# Editing a nanobody against a DUF861 protein

The target is a DUF861 domain-containing protein from Rathayibacter sp. VKM Ac-2760.

Target sequence: MTPGTARDIEAEEIFVVLAGRATLTVGDAAPRTITTGDIVSFAEGDRTIWHVHETLRKFYAIRTTTDME

Starting nanobody, numbered sequentially: QVQLVESGGGLVQAGGSLRLSCAASGISSSVVYMAWYRQDPGKQRALVARIYHSGRALYDDSVKGRFTISRDNAKNTVHLQMNSLKPEDTAVYYCNAAFRGYFEDYWGQGTQVTVSS

Modelled complex:
Amino acid sequence: MTPGTARDIEAEEIFVVLAGRATLTVGDAAPRTITTGDIVSFAEGDRTIWHVHETLRKFYAIRTTTDME
Amino acid sequence: QVQLVESGGGLVQAGGSLRLSCAASGISSSVVYMAWYRQDPGKQRALVARIYHSGRALYDDSVKGRFTISRDNAKNTVHLQMNSLKPEDTAVYYCNAAFRGYFEDYWGQGTQVTVSS
Repeated sequence: MTPGTARDIEAEEIFVVLAGRATLTVGDAAPRTITTGDIVSFAEGDRTIWHVHETLRKFYAIRTTTDME
Repeated sequence: QVQLVESGGGLVQAGGSLRLSCAASGISSSVVYMAWYRQDPGKQRALVARIYHSGRALYDDSVKGRFTISRDNAKNTVHLQMNSLKPEDTAVYYCNAAFRGYFEDYWGQGTQVTVSS
């Protein structure tokens, strides 16, 4: 993800941040800054706001299998 | 080397239709998902629709029943059929995709859609 802001609707997934930095808001929760080594998980249908500060590189550890296969 | 190239944008009057297309090249693996986002000037990018390899689609509530996302199974190409267009749909539309074995998702350059009243 390149720098900028976006609104998203998430699938069920877990990923590890490999590089970059972003501020992530999930639903009504407080914003969380994520960077290298952070693990992030989403439930299906989570509404998110992304503020990407440095290009984000991710490795998906788990994704919903109906869309991966 | 991955490239996403959008086409099909333009000017249309309210109530009209447009079909956006996006083709991916430089890919050696299968698609995980392809998607369309849109951005008004001075606003954040927002998901419009996403389609997964399985064919399952997600839509923003504002476009449900009017827009249809589809994917060509034989090619890494995604389409957005946009019907009953409204002036509020005016934006730059961006293609987005993720592929197996790649650590980033990819973005196209954007295509302008303008809906006049």

All structures and binding effects here come from a structure prediction model, not from measurement.

## 1. Y52N and A98F

Problem: What happens with Y52N in the binder's CDR2 and A98F in its CDR3?

Solution: The variant is predicted to bind more tightly and becomes the reference, the design that further edits build on. The starting nanobody has no reliable placement, whereas now F98 rests against target Y60 and N52 grazes target E69. Aromatic packing may provide an anchor, though this variant cannot separate the edits.

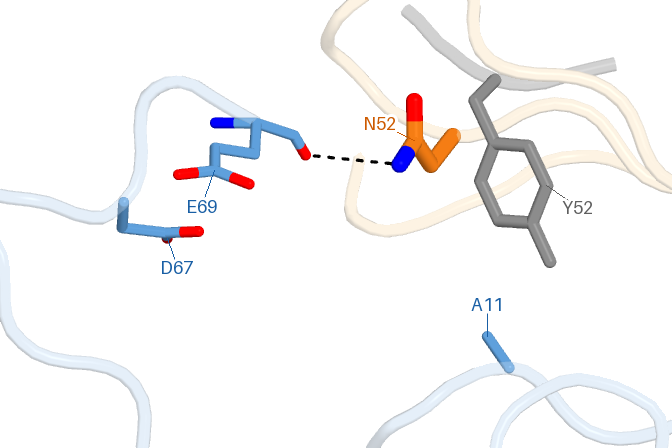
Y52N near target A11, D67 and E69, with the old side chain gray, the new one orange and target residues blue. These views use one predicted model apiece and draw its polar contacts as dashes; the discussion ignores those that don't recur across predictions.

## 2. Y59E

Problem: How does Y59E in CDR2 affect binding?

Solution: Predicted binding is much weaker, so Y59 stays. The tyrosine only brushes target I9, yet with glutamate the binder's placement becomes uncertain. That slight contact does not explain the loss.

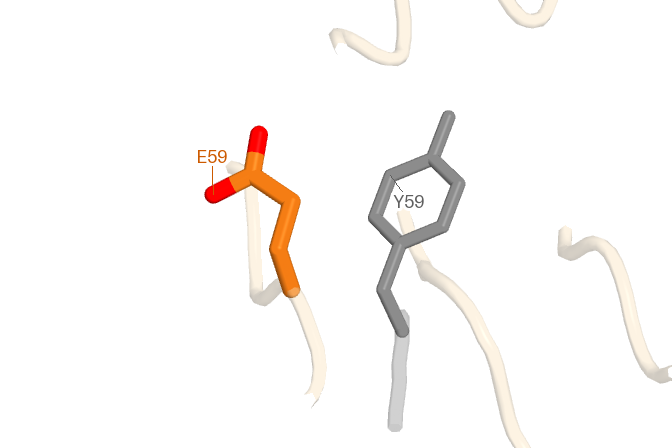
Y59E, with no target residue near enough to draw.

## 3. S54L

Problem: What does a larger, nonpolar side chain do in CDR2, through S54L?

Solution: This variant is expected to bind far more weakly and is dropped. S54 lightly touches target E69, and L54 leaves no dependable docking. Leucine may suit these polar surroundings poorly.

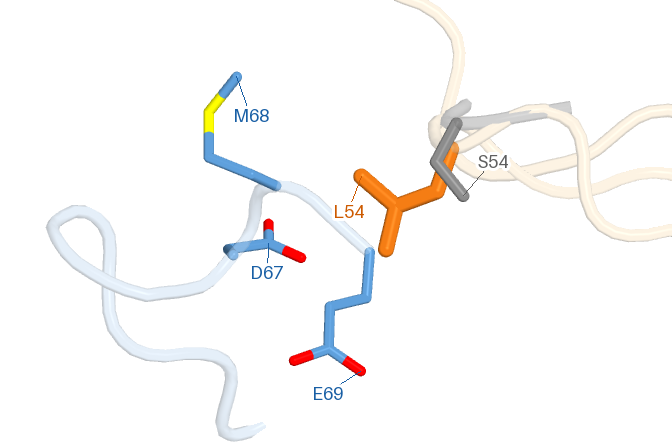
S54L laid onto the reference pose, near target D67, M68 and E69.

## 4. H53D and E104L

Problem: What follows from pairing H53D in CDR2 with E104L in CDR3?

Solution: The pair is predicted to bind much more tightly, and both edits enter the reference. H53 lies against target D67, while D53 has no lasting contact. Position 104 trades a salt bridge with target R57 for packing against it. Binder Y102 also gains a backbone hydrogen bond to R57, and binder F103 meets target K58. CDR3 may be seating better, but neither edit can be credited alone.

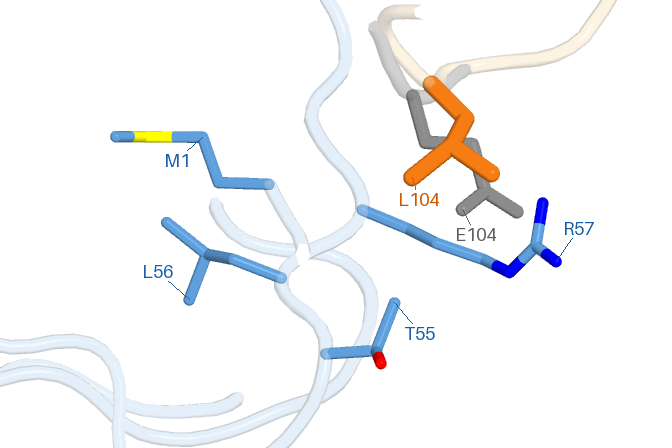
E104L beside target M1, T55, L56 and R57.

## 5. N52Y

Problem: What if N52Y restores the original CDR2 tyrosine?

Solution: Predicted binding is essentially unchanged, and the reference keeps N52. That asparagine now has no steady partner, whereas Y52 packs against target A11 and hydrogen-bonds to target E13. Binder R50 exchanges its E13 salt bridge for one with target D8 and a hydrogen bond to the target's I9 backbone. Binder L104 gains target M1, while binder L58 loses target E44. These changes seem to cancel.

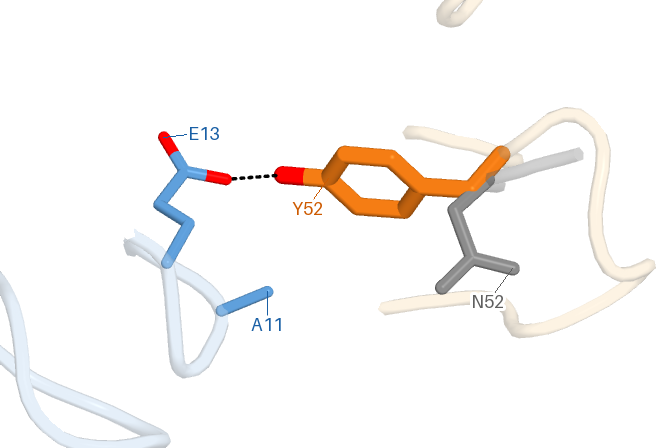
N52Y beside target A11 and E13.

## 6. V32L

Problem: How does lengthening a CDR1 side chain with V32L play out?

Solution: The variant is modelled as binding more tightly and becomes the reference. Both side chains contact target Y60, but leucine's reach may fit the ring better. Elsewhere, binder Y33 loses its contact with Y60, and framework Q44 gains a hydrogen bond to target R7.

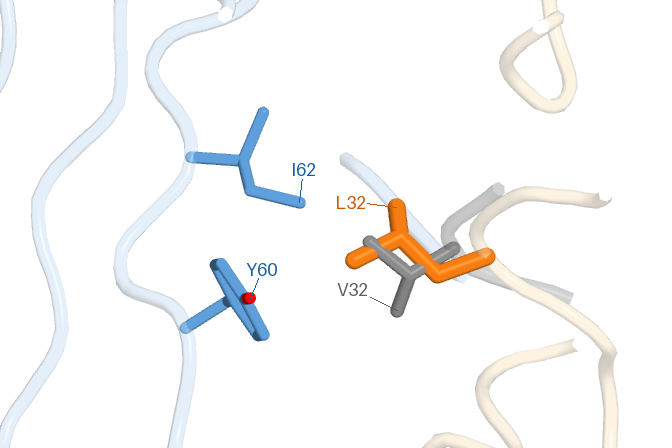
V32L beside target Y60 and I62.

## 7. F98G and L104E

Problem: What do F98G and L104E do together in CDR3?

Solution: Much weaker binding is predicted, so neither is kept. In the reference, F98 covers target K58 and Y60, and L104 meets target M1 and R57. The variant cannot be placed reliably, plausibly because it gives up that nonpolar packing.

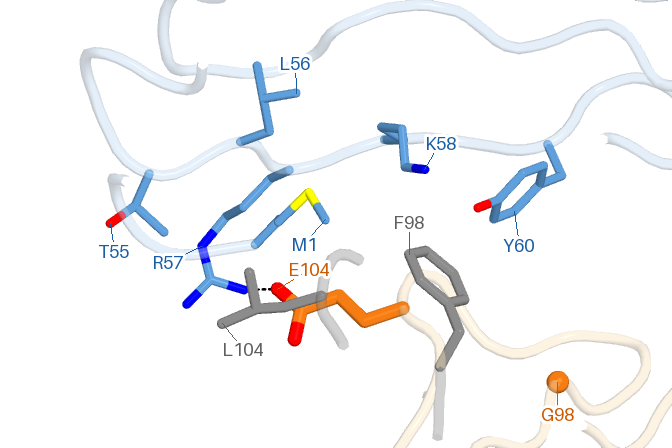
L104E and F98G with target M1, T55, L56, R57, K58 and Y60.

## 8. R50I and L104Y

Problem: How does the binder respond to R50I in CDR2 plus L104Y in CDR3?

Solution: It is predicted to bind far more weakly, and the reference stands. No clear binding position remains. Isoleucine cannot replace R50's salt bridges to target E10 and E13, and tyrosine may be too bulky beside target M1 and R57. Either edit could be responsible.

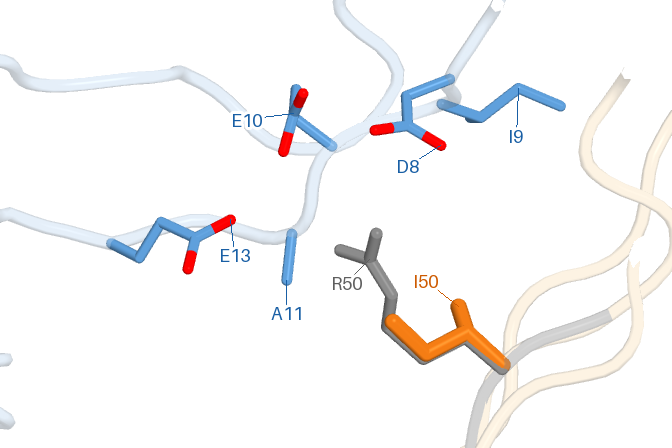
R50I laid onto the reference pose, with target D8, I9, E10, A11 and E13.

## 9. R56H and Y59W

Problem: What comes of R56H and Y59W, both in CDR2?

Solution: Computed binding is much weaker, and both are discarded. Histidine, shorter and mostly neutral, is unlikely to preserve R56's salt bridge with target E44. Tryptophan adds bulk where Y59 skims target I9. Either might explain why the docking becomes uncertain.

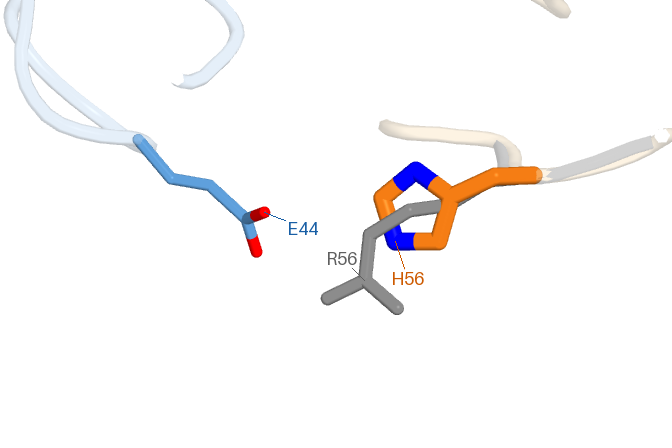
R56H laid onto the reference pose, beside target E44.

## 10. F98M and F103L

Problem: What if F98M and F103L replace two CDR3 rings with other nonpolar side chains?

Solution: The variant is expected to bind much more weakly, so both rings stay. F98 contacts target K58 and Y60, while F103 lies against target L18, K58 and F59 and forms a backbone-to-backbone hydrogen bond with K58. The variant has no convincing placement, suggesting that hydrophobicity alone is insufficient at one or both positions.

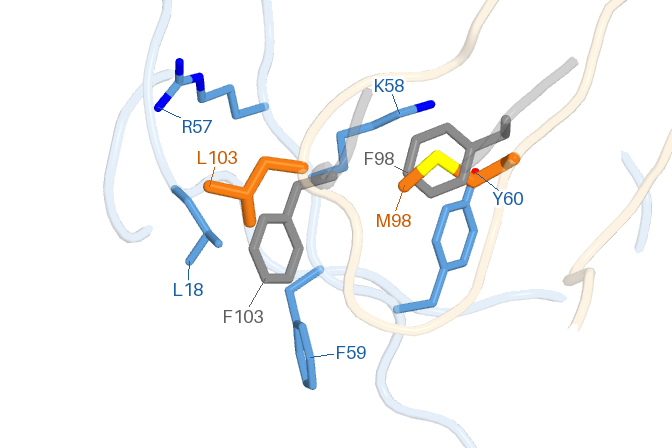
F103L and F98M with target L18, R57, K58, F59 and Y60.

## 11. F98A

Problem: What does F98A, a return to the starting CDR3 residue, do alone?

Solution: It makes predicted binding far weaker, and F98 is retained. Alanine lacks the ring that covers target K58 and Y60, and the binder no longer docks reliably. This isolates position 98 and suggests that A98F contributed to the first variant's gain.

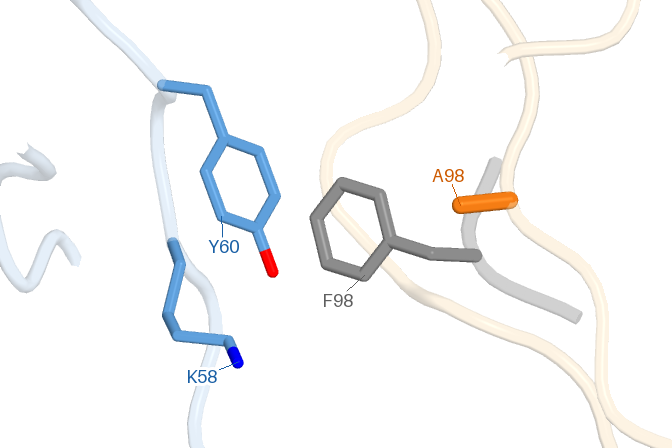
F98A beside target K58 and Y60.

## 12. F103H and D105S

Problem: How do the CDR3 edits F103H and D105S fare?

Solution: The variant is predicted to bind much more weakly and is set aside. Its placement is unresolved. Histidine brings polarity to F103's site against target L18, K58 and F59, while serine may lose D105's packing on target M1 and hydrogen bond to its backbone. Their separate effects are unknown.

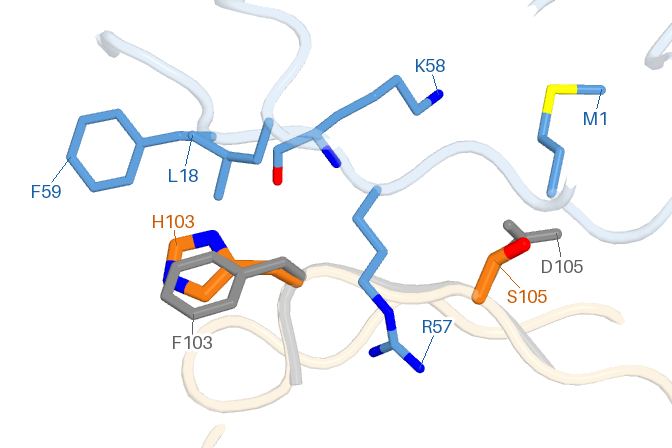
F103H and D105S laid onto the reference pose, with target M1, L18, R57, K58 and F59.

## 13. R50A and R56M

Problem: What is the effect of R50A and R56M in CDR2?

Solution: Far weaker binding is predicted, so both arginines remain. Neutral side chains cannot form R50's salt bridges to target E10 and E13, or R56's to target E44. The variant lacks a trustworthy pose, consistent with this acidic surface favoring positive partners.

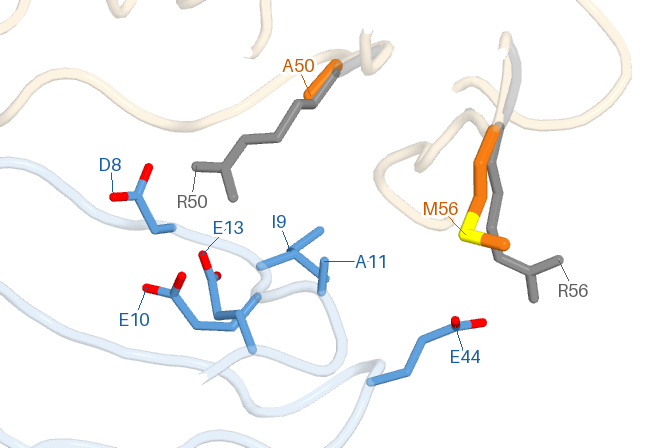
R56M and R50A laid onto the reference pose, with target D8, I9, E10, A11, E13 and E44.

## 14. L104I

Problem: What changes when L104I swaps a CDR3 leucine for its isomer?

Solution: The variant is predicted to bind more weakly, and L104 stays. Leucine contacts target M1 and R57, whereas isoleucine meets target T55. Branching nearer the backbone may redirect the side chain.

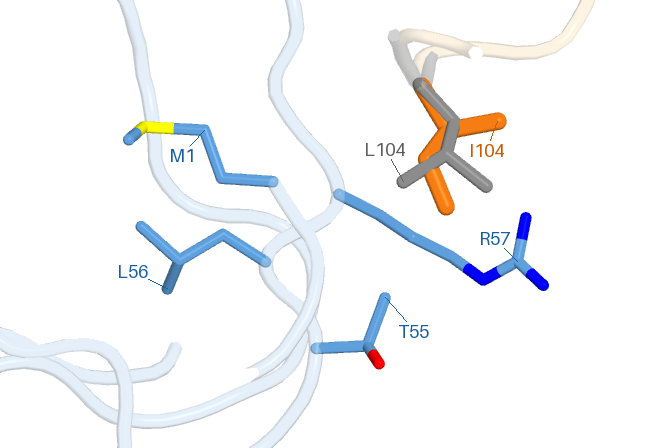
L104I beside target M1, T55, L56 and R57.

## 15. R100N

Problem: Where does R100N in CDR3 lead?

Solution: Modelled binding is much weaker, so R100 is kept. Neither residue holds a steady target contact, yet the hydrogen bonds from binder Q44 to target R7 and from binder Y102's backbone to target R57 disappear. The effect may be indirect, through loop shape or overall charge.

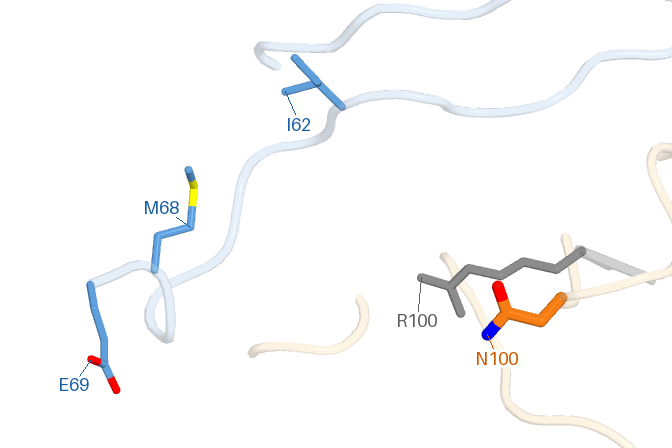
R100N with target I62, M68 and E69.

## 16. L58R and R100L

Problem: What results from L58R in CDR2 with R100L in CDR3?

Solution: This variant is predicted to bind far more weakly, leaving the reference unchanged. It finds no dependable placement. Arginine may fit poorly where L58 nestles against target A11 and E44. R100 has no stable contact, but R100N suggests that replacing it could also matter.

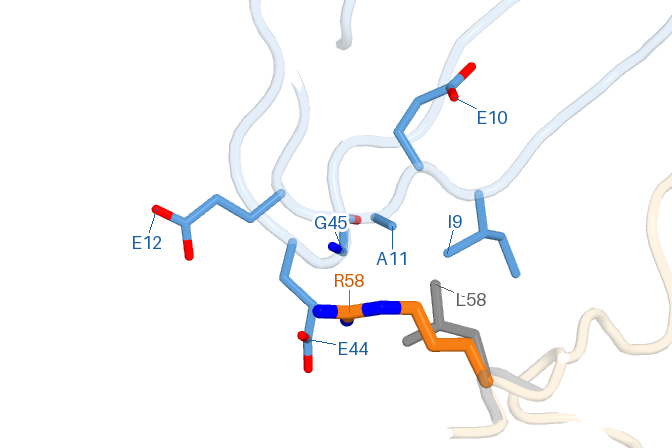
L58R laid onto the reference pose, with target I9, E10, A11, E12, E44 and G45.

## What the target wants

The best design is variant 6, carrying V32L, Y52N, H53D, A98F and E104L. It is predicted to bind much more tightly than the start, with moderate confidence in its interface.

Final sequence: QVQLVESGGGLVQAGGSLRLSCAASGISSSVLYMAWYRQDPGKQRALVARINDSGRALYDDSVKGRFTISRDNAKNTVHLQMNSLKPEDTAVYYCNAFFRGYFLDYWGQGTQVTVSS

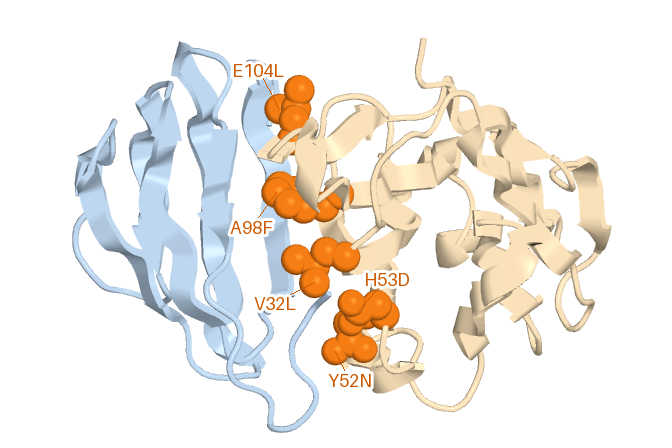
The final complex, with the target pale blue, the binder pale orange and side chains that differ from the start as orange spheres.

The predictions favor nonpolar packing along the target's R57 to Y60 strand: phenylalanine at binder positions 98 and 103, and leucine at 32 and 104. They also favor arginine at 50 and 56, facing target E10, E13 and E44, although the evidence for 50, 56 and 103 comes from paired edits. Unedited framework residues contribute contacts too: Y37, Q44, R45 and L47 line the target's T5 to I9 stretch, and D60 and D61 form salt bridges with target R47.

Binder position 52 accepts asparagine or tyrosine. The predictions argue against shrinking F98, neutralizing the CDR2 arginine pair or using isoleucine at 104. They also favor keeping S54, Y59 and R100, despite how little these residues touch the target.